# A nanobody against L-rhamnose mutarotase

A loop methionine, lying near two phenylalanines and a run of charged residues, marked the site studied here on L-rhamnose mutarotase from Paenibacillaceae. The binder was a nanobody. Structures and outcomes alike were computed, not measured.

Target sequence: MEKRAFTINIKAGAEAEYKRRHEAVWPRVREALRRHGVRSYSIFMQGTTLFAYMEMEGDFEESFRQLHQDPASVEWRDYMSDLIIRDENMGFHFLECVFRLDGFEPHREGASVRHEASR

Starting nanobody: QVQLQESGGGLVQAGGSLRLSCAASGGTPRIFAMGWFRQAPGKEREFVAASLHSPLFIYYADSVRGRFTISRDNAKNTVYLEMNSLKPEDTAVYYCAASTDVHANVFRPEGYEFWGQGTQVTVSS

Predicted structure:
Amino acid sequence: MEKRAFTINIKAGAEAEYKRRHEAVWPRVREALRRHGVRSYSIFMQGTTLFAYMEMEGDFEESFRQLHQDPASVEWRDYMSDLIIRDENMGFHFLECVFRLDGFEPHREGASVRHEASR
Amino acid sequence: QVQLQESGGGLVQAGGSLRLSCAASGGTPRIFAMGWFRQAPGKEREFVAASLHSPLFIYYADSVRGRFTISRDNAKNTVYLEMNSLKPEDTAVYYCAASTDVHANVFRPEGYEFWGQGTQVTVSS
Repeated sequence: MEKRAFTINIKAGAEAEYKRRHEAVWPRVREALRRHGVRSYSIFMQGTTLFAYMEMEGDFEESFRQLHQDPASVEWRDYMSDLIIRDENMGFHFLECVFRLDGFEPHREGASVRHEASR
Repeated sequence: QVQLQESGGGLVQAGGSLRLSCAASGGTPRIFAMGWFRQAPGKEREFVAASLHSPLFIYYADSVRGRFTISRDNAKNTVYLEMNSLKPEDTAVYYCAASTDVHANVFRPEGYEFWGQGTQVTVSS
């Protein structure tokens, strides 16, 4: 499972419309995400900055490239393009992962599970 | 003015390989997309492949997917097309194209502002 985070910036005043469009993400876009290995995808907003977190099966670079070639993805990005501040990389800014803690064991009723954390 | 120069065309047998390159020169503004189109005699110019500045955004026509590989060297403003498993149907003049418009439709010739002179690729049976 590949885990990546990135930011996208939107135009001033576009916050509400961005949220509204994501209330009804097209079924064919959701299917394209699944088809190309996306297993979890969350987008968080602070001001005009979107923080996206994606979990993807397979090699991330190849799977992400294939996802973004998909006609559904192309159409969705065109639809969203009036809100997004684009640059030569479509406005995507990938973030460095500086800490990861995965796979806490499930907590059983009435039992404690050891957890290891690092800073 | 941006100038594009293709190279690497030629004659090759079916199943063979060629590598095309295209360098942009002449006061190059920030280039959003570089791509390849091809035109066979009596046909319209058709999309082959495109690369944005980031290699995460690469596009192929269905007819070449898995056989052709586009890559881009941003430091040299150069785009490459590795063509493998060539078929007679790939015979065409190949054109390099570039766009500075971050909203361009990269699949259409109309999305590109600058064009090379073309290089002939001929694939014999």

Both chains were numbered sequentially, without an antibody scheme. Each mutant was built from the incumbent, the best design so far, and compared with it. Substituted residues always belonged to the binder, and their contact partners to the target.

## 1. Phe57Arg

Phe57, in CDR2, rested against target Phe64, His68, Met90 and Phe92. Against the starting design, the mutant's predicted binding was judged far worse. No reliable pose emerged, probably because a charged side chain suited this largely nonpolar patch poorly.

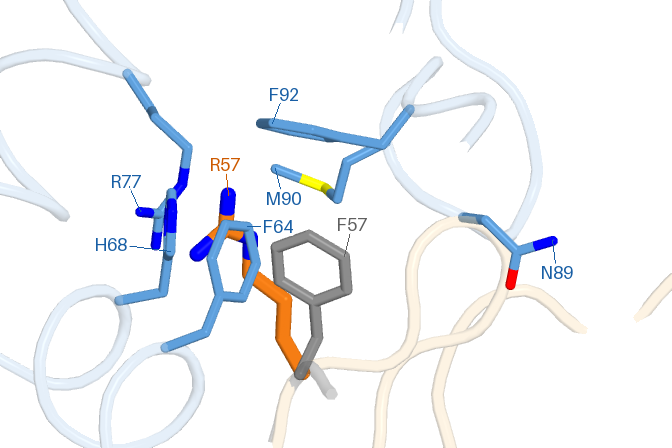
Phe57Arg laid onto the earlier pose near target Phe64, Met90 and Phe92, with the old side chain gray, the new orange and the target blue. Dashes in these pictures mark polar contacts in a single prediction; the description keeps to bonds found in a majority of the models.

## 2. His53Arg, Tyr59Trp and His103Tyr

In CDR2, His53 touched Glu88, while Tyr59 touched Gln69 and hydrogen-bonded to Arg77. His103, in CDR3, lay against Arg86. The combination appeared to help predicted binding and became the incumbent.

Arg53 formed a salt bridge with Glu88, Trp59 traded the Arg77 bond for one to the His68 backbone, and Tyr103 bonded to the backbone of Ile84 and Arg86. These gains plausibly outweighed binder Ser54's lost bond to Asn89, although no substitution could be credited alone.

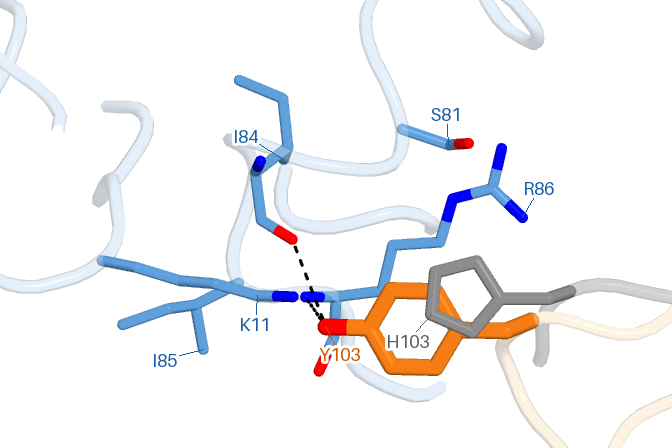
His103Tyr beside target Ile84, Ile85 and Arg86.

## 3. Ser54Asn, Leu56Asn and Ile58Leu

Within CDR2, Ser54 grazed Asn89, Leu56 met Glu61, Phe64 and Phe94, and Ile58 touched target Arg65 and made a backbone bond to Gln69. Binding was predicted to be strongly disfavoured, and the mutant could not be placed with confidence. A polar asparagine facing two phenylalanines was a likely, but unisolated, cause.

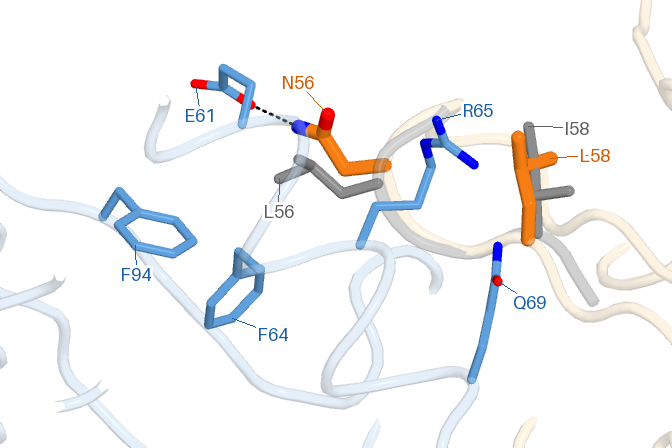
Leu56Asn and Ile58Leu near target Glu61, Phe64, Arg65 and Gln69.

## 4. Leu52Gly, Trp59Tyr and Tyr103Ala

Leu52 of CDR2 covered Met90, Trp59 engaged His68 and Gln69, and Tyr103 held Ile84 and Arg86. Modelled binding was judged far worse than the incumbent's, with no dependable pose. Tyr59 had been accommodated at the start, so suspicion fell mainly on the two truncations, which removed packing surface and a hydrogen-bonding group.

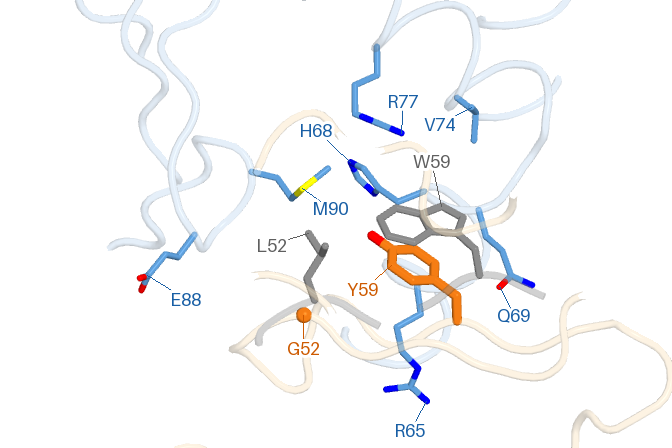
Trp59Tyr and Leu52Gly near target His68, Gln69 and Met90.

## 5. Pro55Thr

Pro55 of CDR2 bonded to target Arg65 through its backbone. The substitution seemed neutral for predicted binding and was not retained. Threonine made the same bond, which apparently did not require the proline ring.

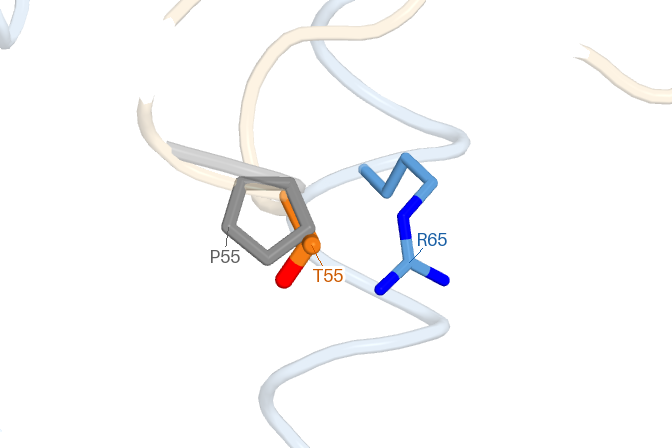
Pro55Thr beside target Arg65.

## 6. Phe57Trp and Tyr103Trp

Phe57 now contacted Phe64, Asn89, Met90 and Phe92, while Tyr103 bonded to the backbone of Ile84 and Arg86. Interaction was predicted to be favoured, and this mutant became the incumbent.

Trp57 kept its partners and reached target Arg65, which binder Trp59 also engaged. Trp103 gave up the hydrogen bonds but lay across Ser81, Ile84 and Arg86. Broader aromatic packing probably helped, though the two contributions were not separated.

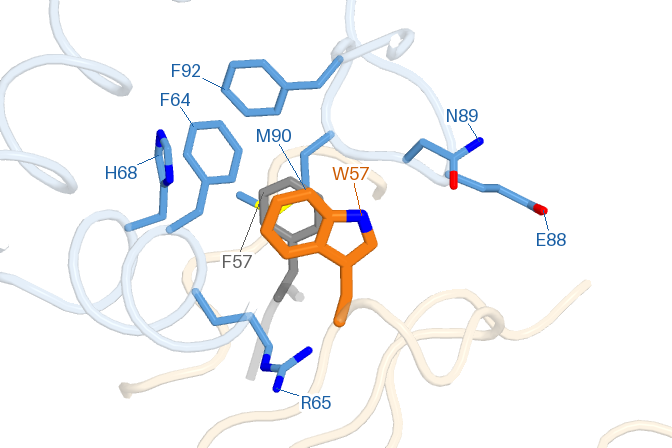
Phe57Trp among target Phe64, Arg65, Asn89, Met90 and Phe92.

## 7. Trp57Tyr, Trp103Glu and Asn105Leu

Trp57 covered the patch around Met90, Trp103 spanned Ser81, Ile84 and Arg86, and Asn105 of CDR3 brushed Val74. Against the incumbent, computed binding was judged far worse.

Tyr57 bonded to the Asn89 backbone, but positions 56, 57 and 59 lost contacts with target Arg65. Glu103 touched only Arg86, without a salt bridge, and Leu105 found no lasting partner. Reduced packing in both loops may have been responsible.

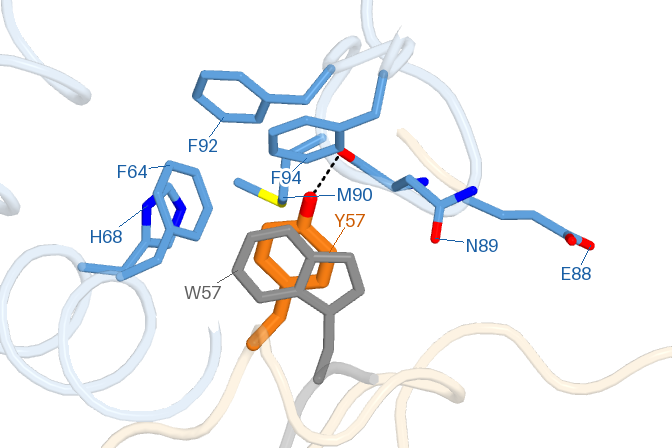
Trp57Tyr near target Phe64, His68, Asn89, Met90 and Phe92.

## 8. Trp57Phe, Trp59Tyr and Trp103Ser

Trp57 and Trp59 both touched target Arg65 and Met90, while Trp103 lay over Ser81, Ile84 and Arg86. Replacing all three appeared to hurt predicted binding severely.

Phe57 and Tyr59 met His68 instead of target Arg65, and Ser103 scarcely reached Arg86. The smaller side chains presumably left too much of the site uncovered.

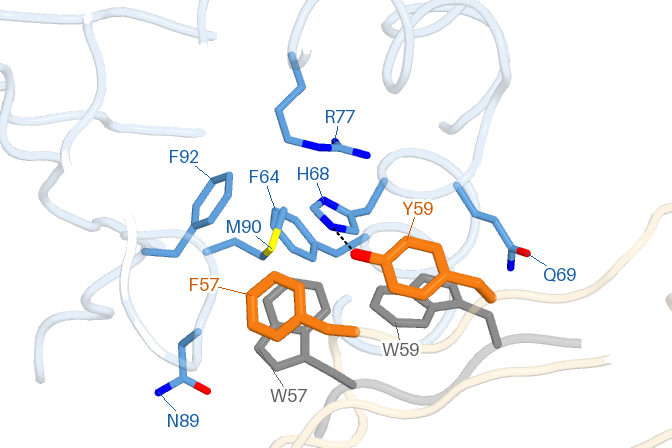
Trp57Phe and Trp59Tyr near target Phe64, His68, Gln69 and Met90.

## 9. Phe32Trp

Phe32, in CDR1, leaned on Glu88. Binding was predicted to be essentially unaffected, so the incumbent stayed. Trp32 added a bond to the Glu88 backbone and contact with Met90; why these brought no benefit was unclear.

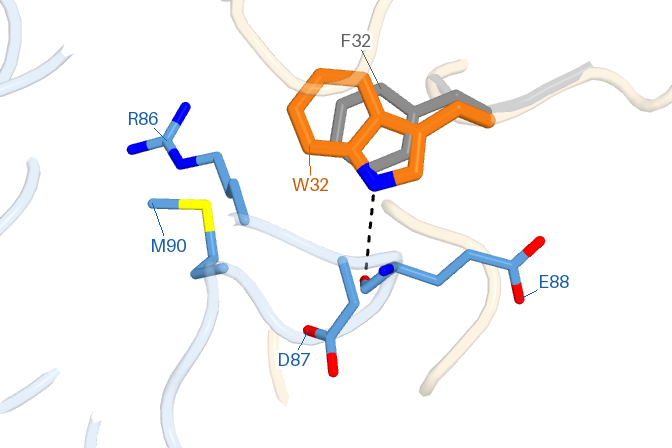
Phe32Trp beside target Glu88 and Met90.

## 10. Leu52Gln and Phe107Ile

Leu52 sat against Met90, and Phe107 of CDR3 against Gln69 and Val74. The mutant's predicted binding was judged far worse, and no trustworthy pose was found. Either a polar amide beside the methionine or the loss of a flat ring against the helical surface could have been responsible.

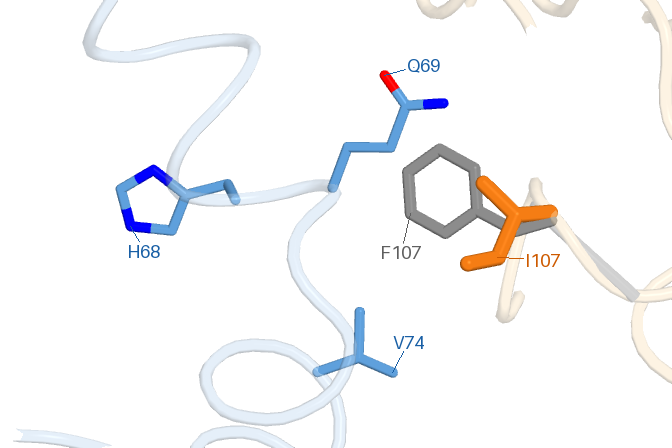
Phe107Ile laid onto the earlier pose near target His68, Gln69 and Val74.

## 11. Leu56Phe

Leu56 now touched Glu61 and made a backbone bond to target Arg65. The substitution appeared to help predicted binding and gave a new incumbent. Phe56 kept both interactions and reached Phe64, a contact lost in mutant 6. This single change suggested that the larger nonpolar side chain better filled the space beside the target's ring.

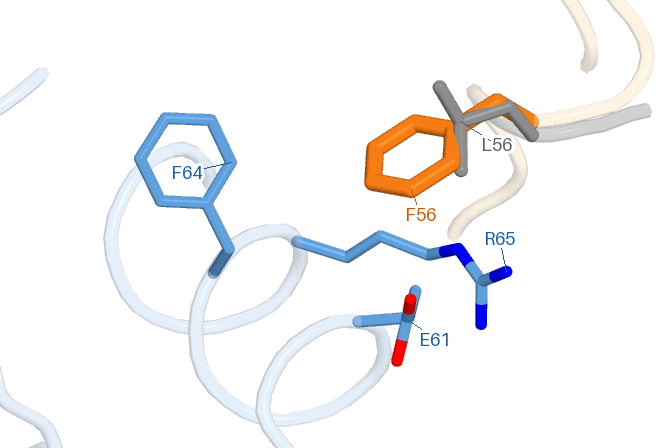
Leu56Phe beside target Glu61, Phe64 and Arg65.

## 12. Asn105Val

Asn105 had only marginal contact with Val74. With valine, interaction was predicted to be disfavoured. Val105 did pack against Val74, so the contacts did not explain the decline.

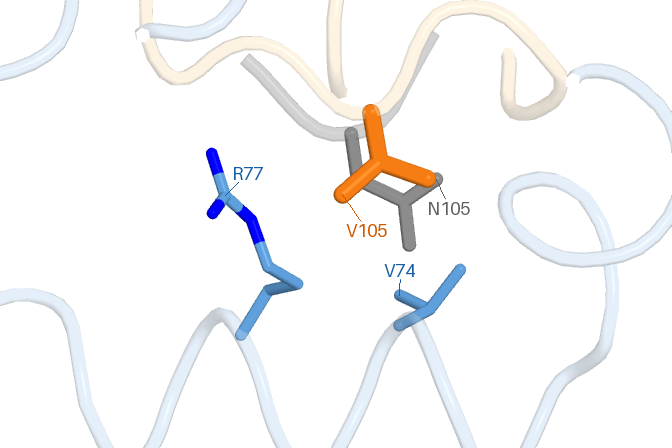
Asn105Val near target Val74 and Arg77.

## 13. Ile58Tyr and Phe107Tyr

Ile58 rested on target Arg65, and Phe107 on Gln69 and Val74. Modelled binding was judged worse than the incumbent's.

Tyr58 hydrogen-bonded to target Arg65 and Tyr107 to the His68 backbone. However, position 107 left Val74, and the binder's framework Arg65 lost its contacts with Gln66 and Gln69. The new bonds may not have repaid these losses and the cost of taking two hydroxyls out of water.

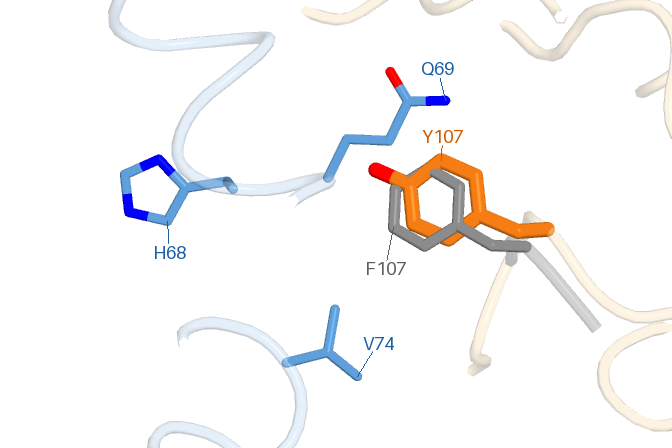
Phe107Tyr near target His68, Gln69 and Val74.

## 14. Trp57Phe, Ile58Pro and Trp59Tyr

All three original residues touched target Arg65, and both tryptophans reached Met90. The substitutions appeared to hurt predicted binding greatly.

The nanobody adopted a different pose, with Phe57 on Gln66 and Gln69, Tyr59 on Gln69, and Pro58 without a stable partner. Proline, which restricts the backbone and lacks an amide hydrogen, may have compounded the loss of the larger rings.

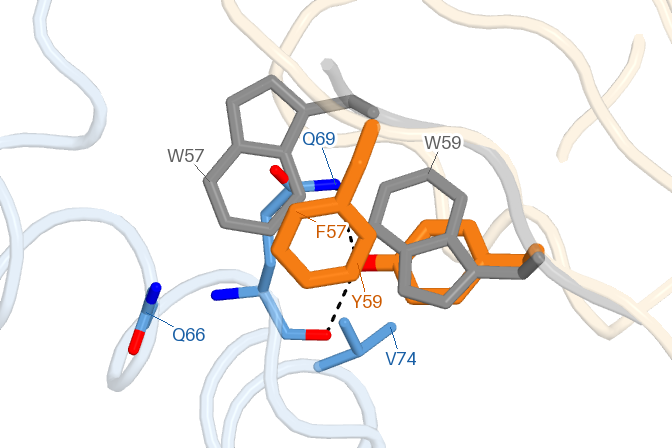
Trp57Phe and Trp59Tyr, with the old binder laid onto the new pose, near target Gln66, Gln69 and Val74.

## 15. Arg108Asp

Arg108, in CDR3, had no persistent target contact. Binding was predicted to be about the same, and the incumbent remained. Asp108 also made no lasting contact, which probably explained why reversing the charge mattered so little.

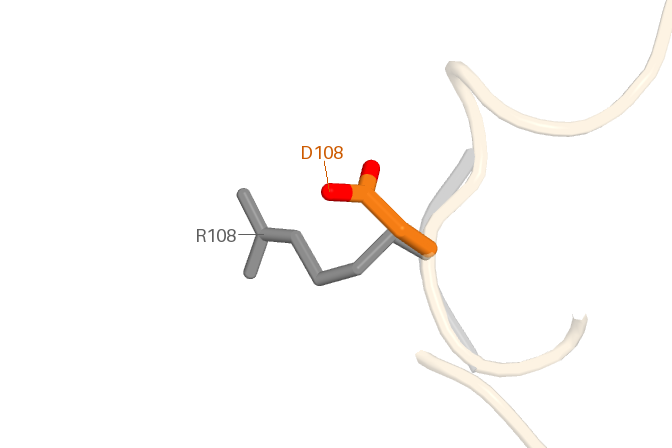
Arg108Asp, with no target residue close enough to be drawn.

## 16. Arg30Lys, Arg53Leu and Ser54Lys

Arg30 of CDR1 and Arg53 both formed salt bridges with Glu88, and Ser54 hydrogen-bonded to Asn89. Computed binding was judged far worse, and the pose was uncertain. Leucine could not pair with the carboxylate, lysine offered fewer bonding geometries than arginine, and a long side chain may have crowded position 54. Their individual effects remained unresolved.

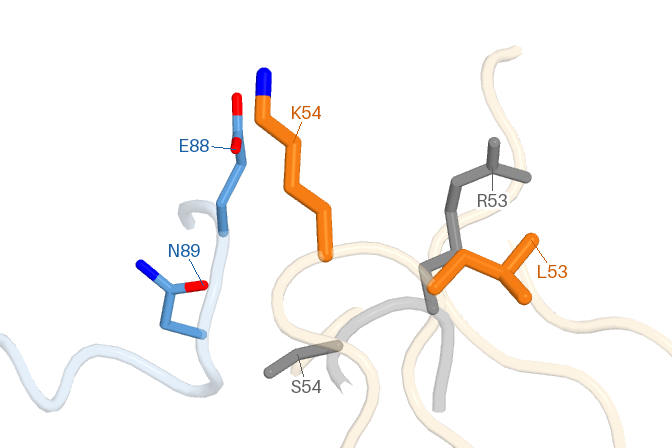
Ser54Lys and Arg53Leu near target Glu88 and Asn89.

## 17. Ser54Asn, Ile58Phe and Trp103Tyr

Ser54 bonded to Asn89, Ile58 touched target Arg65, and Trp103 covered Ser81, Ile84 and Arg86. The combination appeared to help predicted binding and became the incumbent.

Asn54 and Phe58 kept the same partners, while Tyr103 regained the bonds to the Ile84 and Arg86 backbone. Those bonds, or a ring against target Arg65, may have offset the losses, which included binder Arg53's salt bridge and Trp57's bond to Asn89. Ser54Asn had also been in mutant 3, pointing to its companions as the trouble there.

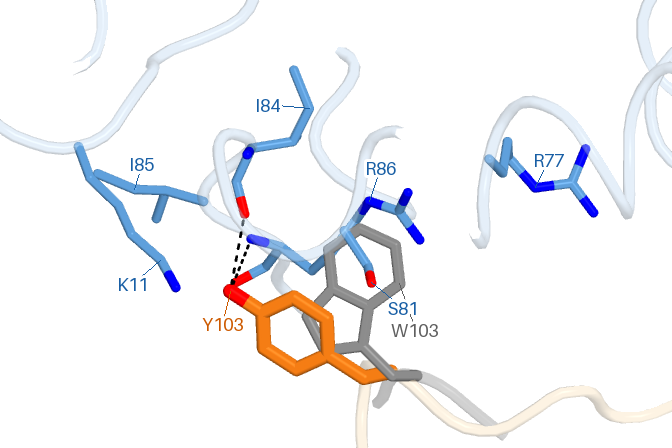
Trp103Tyr beside target Ser81, Ile84 and Arg86.

## The final design

Mutant 17 was the best overall, with a confidently modelled interface and predicted binding far better than the start's. It carried His53Arg, Ser54Asn, Leu56Phe, Phe57Trp, Ile58Phe, Tyr59Trp and His103Tyr.

Final nanobody: QVQLQESGGGLVQAGGSLRLSCAASGGTPRIFAMGWFRQAPGKEREFVAASLRNPFWFWYADSVRGRFTISRDNAKNTVYLEMNSLKPEDTAVYYCAASTDVYANVFRPEGYEFWGQGTQVTVSS

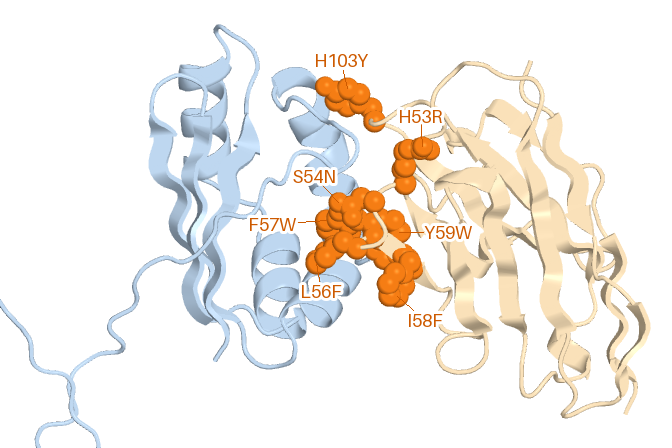
The final complex, target pale blue and binder pale orange, with side chains that differ from the start as orange spheres.

## What the target wanted

The predictions favoured an aromatic CDR2: Phe56 against target Phe64, Trp57 across Phe64, Met90 and Phe92, Phe58 on Arg65, and Trp59 over Arg65, Gln69 and Met90. Of these gains, only Phe56 was isolated. Nonpolar Leu52 also covered Met90.

Around this core, the models favoured binder Arg30 paired with target Glu88, a compact polar residue at 54 bonding to Asn89, and Phe107 against Gln69 and Val74. Position 103 suited a large aromatic, with tyrosine also able to bond to the target's loop backbone. Binder positions 32, 55 and 108 tolerated the substitutions tried.

The predictions argued against arginine at 57 and valine at 105. On the weaker evidence of combined substitutions, they also discouraged glycine or glutamine at 52, asparagine at 56, proline at 58, and small or acidic residues at 103. Extra contacts alone did not guarantee better predicted binding.